# Fitting a nanobody to the sheet of Imm1

The site on Imm1, an immunity protein from Thermoactinomycetaceae, posed a problem of mixed chemistry. Its strands displayed hydrophobic side chains beside charged ones, and an acidic loop bordered them. A binder had to cover the nonpolar surface without leaving buried polar groups unpaired. All structures and binding effects described here were computed, not measured.

Target sequence: MKWELCLERIDYVETLPTWERVYEVIKQMDGKKLTNFSLDPLNGEGASLLCGGGDLIDGERRYKVEYFNEEDGSGYYLINPEEPEDKEYELTIQVSDVQPAKYCVKQEDVIKAFEYFYKTGQRNPELQWEEY

Starting nanobody sequence: QVQLVESGGGLVQAGGSLRLSCAASGFKLSRGETGWYRQAPGKQRELVAAISKDGDINYADFVKGRFTISRGNAKNTVYLQMNSLSVEDTAVYYCATTRSFFGGSFLRTYWGQGTQVTVSS

Residues are numbered sequentially along each chain, not by an antibody scheme. Each trial altered the template, meaning the best design up to that point.

At the start, the binder's CDR3 loop laid F101, F102 and F106 around target L50, while its R99 and R108 formed salt bridges with acidic target residues. From CDR1, binder R31 reached the acidic loop at target D72 and G73.

## CDR3 across the strands

In trial 1, swapping in K28T+F101Y+F106L gave a stronger predicted binder, which became the template. Binder K28 had only grazed target E71, whereas the T28 backbone hydrogen-bonded to target E70. Binder Y101 kept target L50 and E66 but lost F68, and the smaller L106 kept target N36 and Q94 while giving up E8, L50 and I93. Binder R108 lost its salt bridge to target E8 and, with binder Y110, settled against target I10. No single change could be credited.

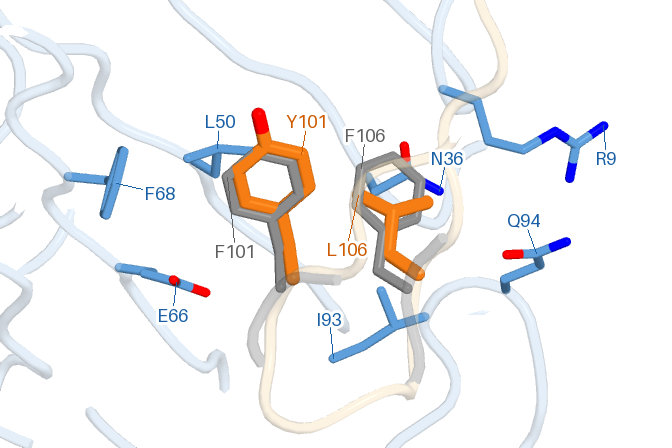
Binder F106L and F101Y near target N36, L50, E66 and Q94, with old side chains gray, new ones orange and target residues blue. Dashes in these pictures mark polar contacts in a single prediction; only those that persist from model to model count as bonds in the text.

In trial 2, F102P greatly weakened predicted binding. Binder F102 had nestled among target L50, C51, G52, K64, V65, E66 and I93, with its backbone hydrogen-bonded to E66. The variant could not be placed reliably. Proline lacks both the aromatic ring and a backbone NH, so it may have spoiled packing and hydrogen bonding together.

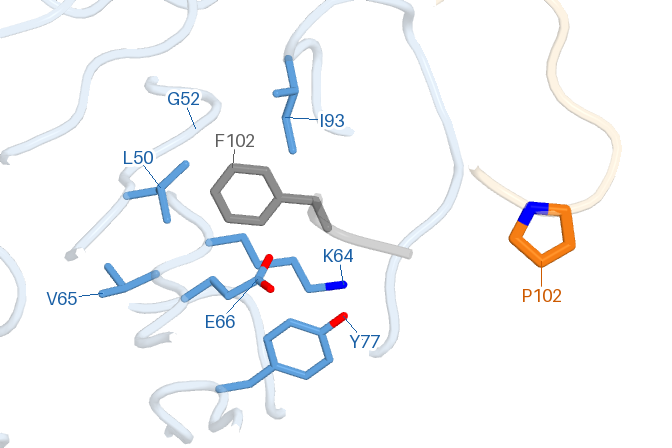
Binder F102P, laid onto the template's pose, near target L50, K64, E66 and I93.

In trial 3, T28P+F102L+L106V+L107K seemed highly unfavorable to modelled binding. Binder L102 kept the backbone bond to target E66 and still touched L50, K64 and I93, but no longer reached C51, G52 or V65. Binder V106 and K107 both lost hold of target Q94, and P28 lost the bond to target E70. Leucine probably filled the phenylalanine's pocket poorly, although the other losses could also have mattered.

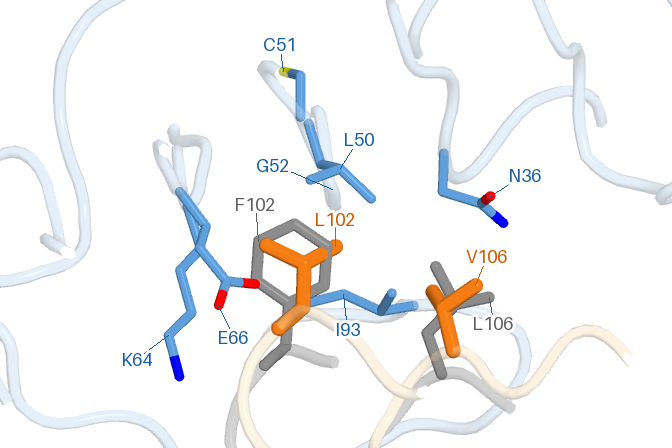
Binder F102L and L106V near target N36, L50, K64 and I93.

In trial 4, R31L+Y101I+F102Y+R108N appeared to compromise predicted binding severely, and no dependable pose emerged. In the template, binder R108 had hydrogen-bonded to target S38 and paired with D40, a salt bridge that neutral asparagine cannot make. Tyrosine at 102 also added a hydroxyl to a closely surrounded ring. Both were plausible causes, inseparable from the changes at 31 and 101.

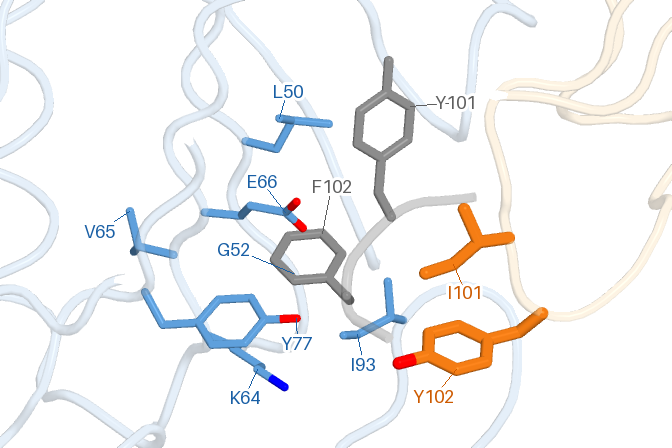
Binder F102Y and Y101I, laid onto the template's pose, near target L50, K64, E66 and Y77.

## The acidic loop and the adjoining sheet

In trial 5, introducing R31F left the nanobody a stronger predicted binder, and the change was carried forward. Binder R31 had rested on target F68 and G73 and hydrogen-bonded to the E70 backbone. F31 gave up that bond but lay against target F68, E71, D72 and G73, while binder Y101 regained target F68. Despite its negative charge, this loop apparently suited a flat ring better than a flexible cation.

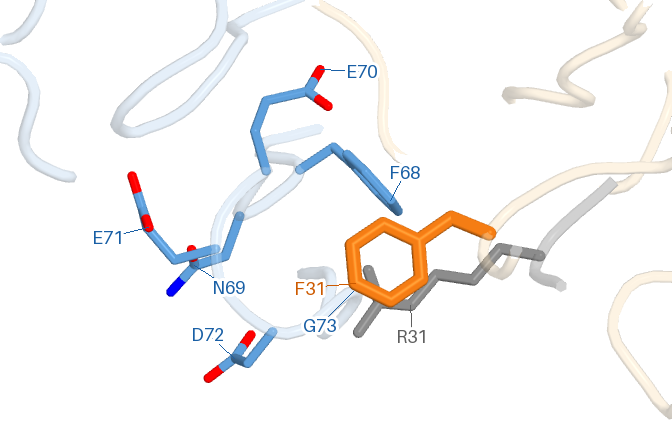
Binder R31F beside target F68 and E70 through G73.

In trial 6, F31L+F102L+G103V+S105M sharply reduced computed binding and left no trustworthy model of the complex. Besides removing the rings at 31 and 102, it replaced binder G103, whose backbone bonded to target Y77, and binder S105, which bonded to target Q99. Valine may have restricted a turn that glycine allowed, and methionine lacks serine's hydroxyl.

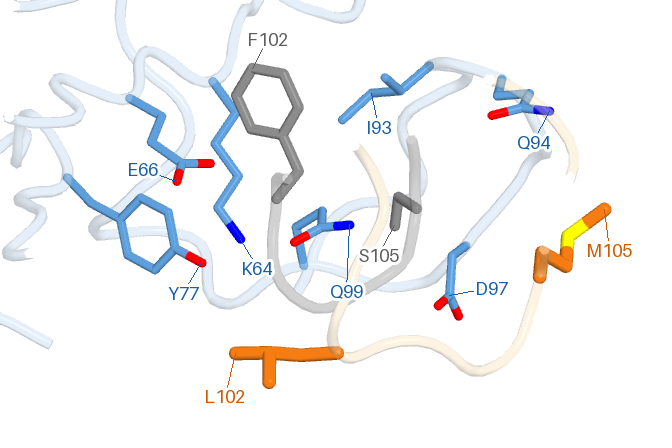
Binder F102L and S105M, laid onto the template's pose, near target E66, Y77, I93 and Q99.

In trial 7, T28K+F31R+Y101F, when placed in the template, seemed unfavorable to predicted binding. Binder R31 hydrogen-bonded to the backbone of target E70, E71 and D72, but both it and binder R99 lost contact with target F68. Binder F101 touched the same residues as Y101, and K28 merely brushed the loop. As in trial 5, the added hydrogen bonds apparently did not compensate for lost ring packing.

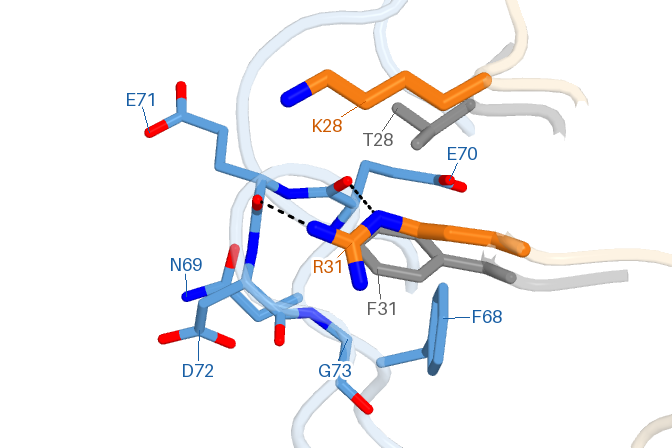
Binder F31R and T28K near target F68, E70, E71 and D72.

## The CDR3 backbone and the pocket

In trial 8, L107T appeared about neutral for predicted binding, so the template kept leucine. Either residue hydrogen-bonded to target Q94 through its backbone, which probably explained why the side chain mattered little.

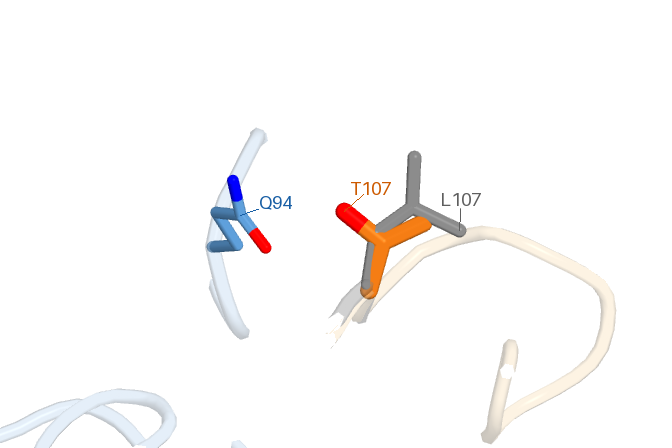
Binder L107T beside target Q94.

In trial 9, swapping in F102H made a far weaker predicted binder, with no well-defined pose. Histidine is aromatic, but smaller and more polar than phenylalanine. The pocket lined by target L50 and I93 therefore seemed to need more than a flat ring.

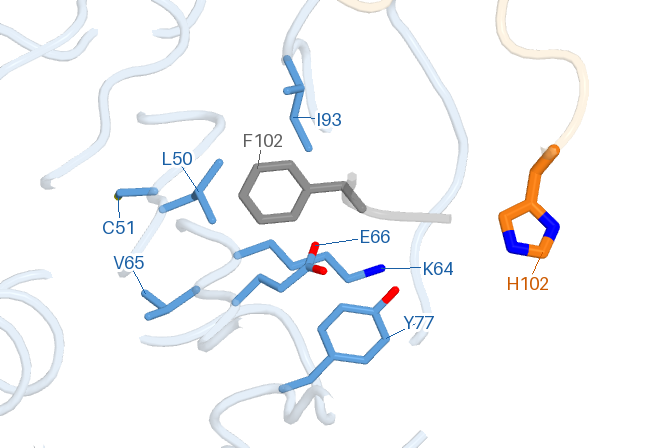
Binder F102H, laid onto the template's pose, near target L50, C51, K64 and I93.

In trial 10, R99S+Y101F+F102L+L107I greatly weakened modelled binding, leaving the binder's placement uncertain. Binder R99 had lain against target F68 and formed a salt bridge with E70; serine has neither the reach nor the charge for that role. The ring at 102 was removed as well, so the cost of R99S alone remained unknown.

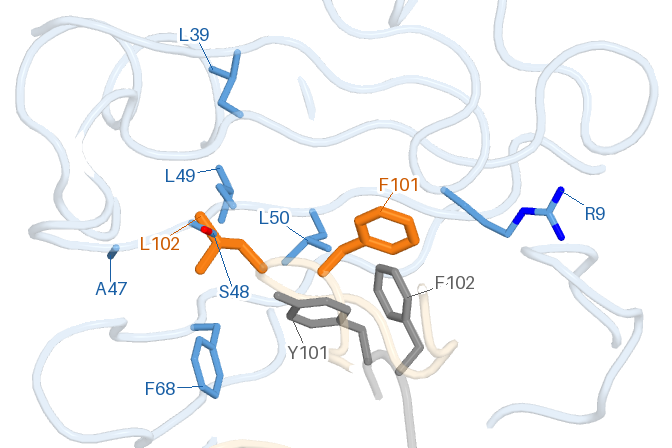
Binder F102L and Y101F, laid onto the template's pose, near target S48, L49, L50 and F68.

## The rim and the aromatic contacts

In trial 11, S30R+G32A+S100T+L107T seemed favorable to predicted binding, and the variant became the template. Binder positions 30, 32 and 100 made no consistent target contact before or after, and T107 kept the backbone bond to target Q94. Binder T28 gained hydrogen bonds with target E70, while F31 lost target E71 and CDR3 lost target R9. The contacts did not clearly explain the gain, though a shift in loop shape was possible.

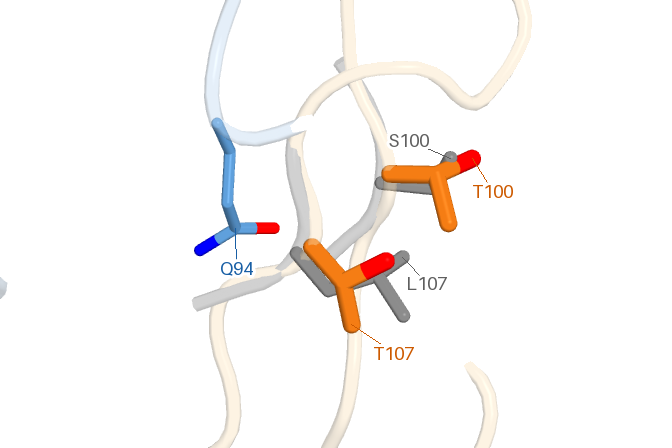
Binder L107T and S100T, shown with target Q94.

In trial 12, F31R+Y101F+F102Y+Y110I appeared to damage computed binding badly, and no credible pose remained. The changes removed the ring of binder F31 from target F68 and that of binder Y110 from target I10. This variant shared F102Y with trial 4, suggesting, without proving, that the pocket could not accommodate a hydroxyl.

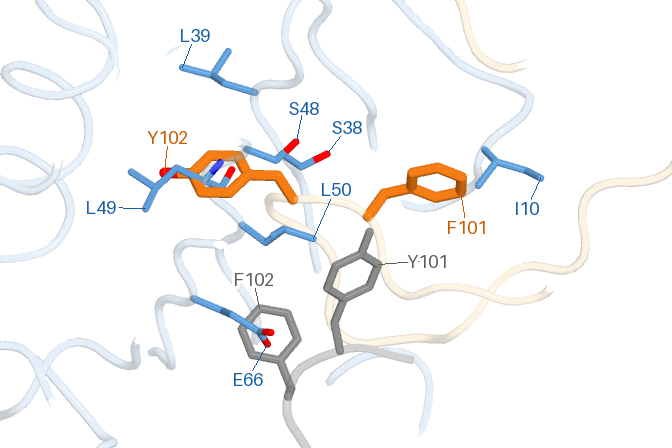
Binder F102Y and Y101F, laid onto the template's pose, near target I10, S38, L50 and E66.

In trial 13, introducing A32G+I57L+N58D+L106F left a weaker predicted binder. Binder F106 added target I93 to the N36 and Q94 that leucine had touched, and binder S105 regained a bond to target D97. Binder positions 32, 57 and 58 had no lasting target contact. The added contacts did not account for the decline; glycine at 32 may have loosened CDR1.

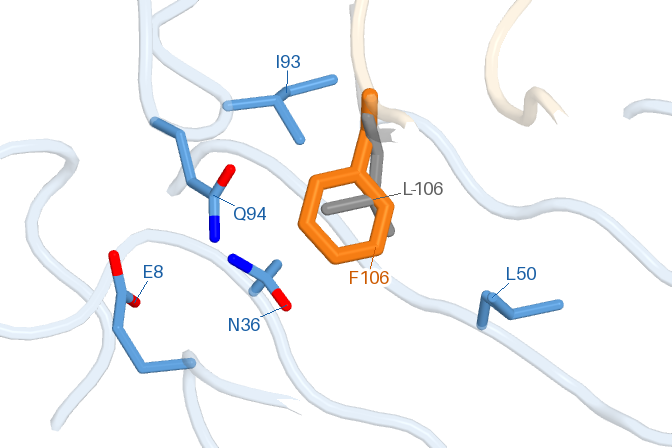
Binder L106F near target N36, I93 and Q94.

In trial 14, T28K+F31R+A32G+T107R weakened predicted binding. Binder K28 gained a salt bridge to target E71, R31 bonded to the acidic loop's backbone, and R107 preserved the bond to target Q94. Binder Y101, however, lost target F68. Adding positive charge opposite this loop again brought no net benefit, perhaps because exposed ion pairs compete with water.

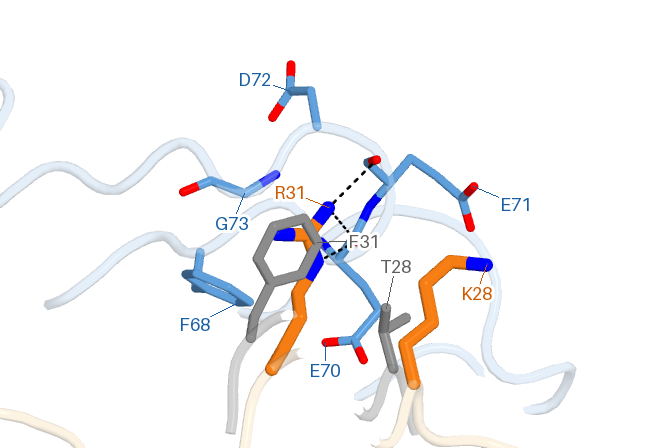
Binder F31R and T28K beside target F68, E70, E71 and G73.

## The pocket and the neighboring loop

In trial 15, F31V+F102V+T109V seemed strongly unfavorable to modelled binding and gave no reliable pose. Binder T109 had only skimmed target I10, so the phenylalanines were the likelier losses. Short, branched valine probably could neither span the acidic loop nor fill the pocket.

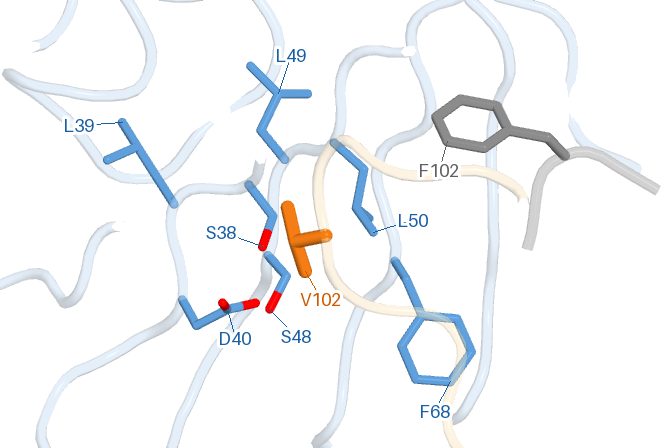
Binder F102V, laid onto the template's pose, near target S38, D40, L50 and F68.

In trial 16, F102R appeared to undermine predicted binding severely, and the complex could not be modelled with confidence. Although target E66 bordered the pocket, its charge apparently could not repay the cost of putting arginine where a nonpolar ring had been.

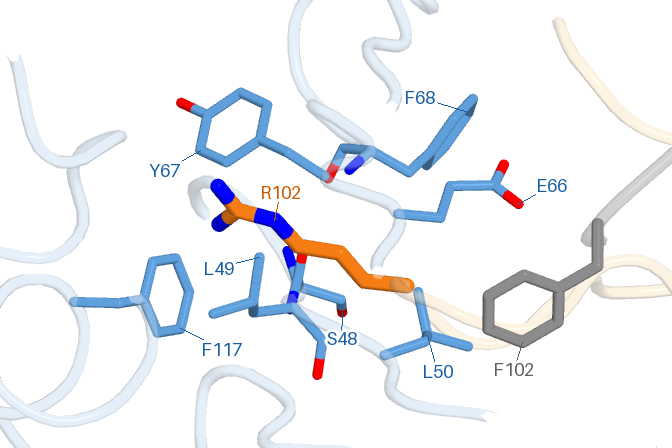
Binder F102R, laid onto the template's pose, near target L50, E66, Y67 and F68.

In trial 17, swapping in F31W+R99D+T107I produced a far weaker predicted binder, with no settled pose even though binder F102 remained. Aspartate at 99 would have turned the salt bridge with target E70 into a repulsion, and tryptophan may have been too bulky beside target F68. Neither explanation was tested alone.

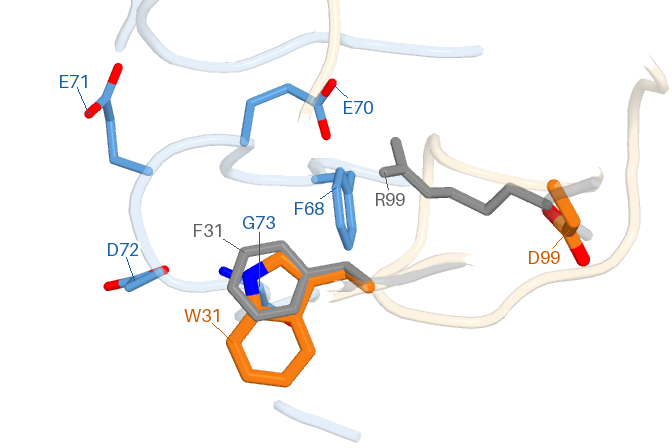
Binder F31W and R99D, laid onto the template's pose, near target F68, E70 and D72.

## The whole interface

The best design was the template from trial 11, which differed from the start by K28T+S30R+R31F+G32A+S100T+F101Y+F106L+L107T. It was predicted to bind far better than the starting nanobody, and its interface was modelled with confidence.

Final nanobody sequence: QVQLVESGGGLVQAGGSLRLSCAASGFTLRFAETGWYRQAPGKQRELVAAISKDGDINYADFVKGRFTISRGNAKNTVYLQMNSLSVEDTAVYYCATTRTYFGGSLTRTYWGQGTQVTVSS

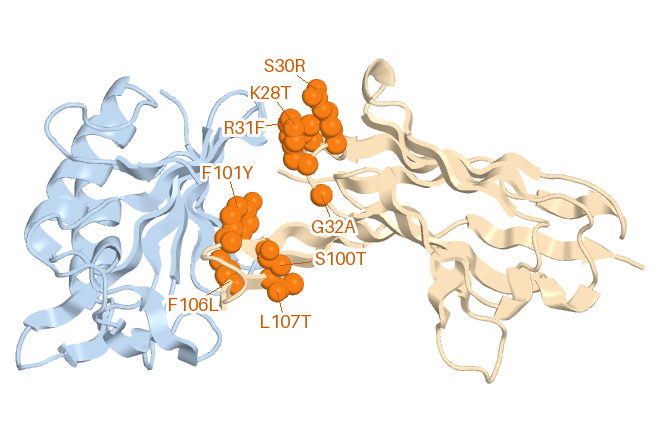
The final complex, with the target pale blue, the binder pale orange and side chains that differ from the start as orange spheres.

Above all, the predictions favored phenylalanine at binder position 102, seated among target L50, K64 and I93 and bonded through its backbone to E66. Proline, histidine and arginine each did far worse alone, as did every combination containing leucine, valine or tyrosine there. At binder position 31, they favored phenylalanine over arginine for covering target F68 and the acidic loop.

Less directly, they supported binder T28 for hydrogen bonding to target E70, Y101 and L106 for packing, and R99 and R108 for salt bridges to target E70 and D40. Small residues stayed at binder 103 and 105, while position 107, acting through its backbone, accepted leucine or threonine. The predictions argued against shrinking the ring at 102 or making it polar, against removing the paired arginines, and against adding positive charge merely because the facing loop was acidic.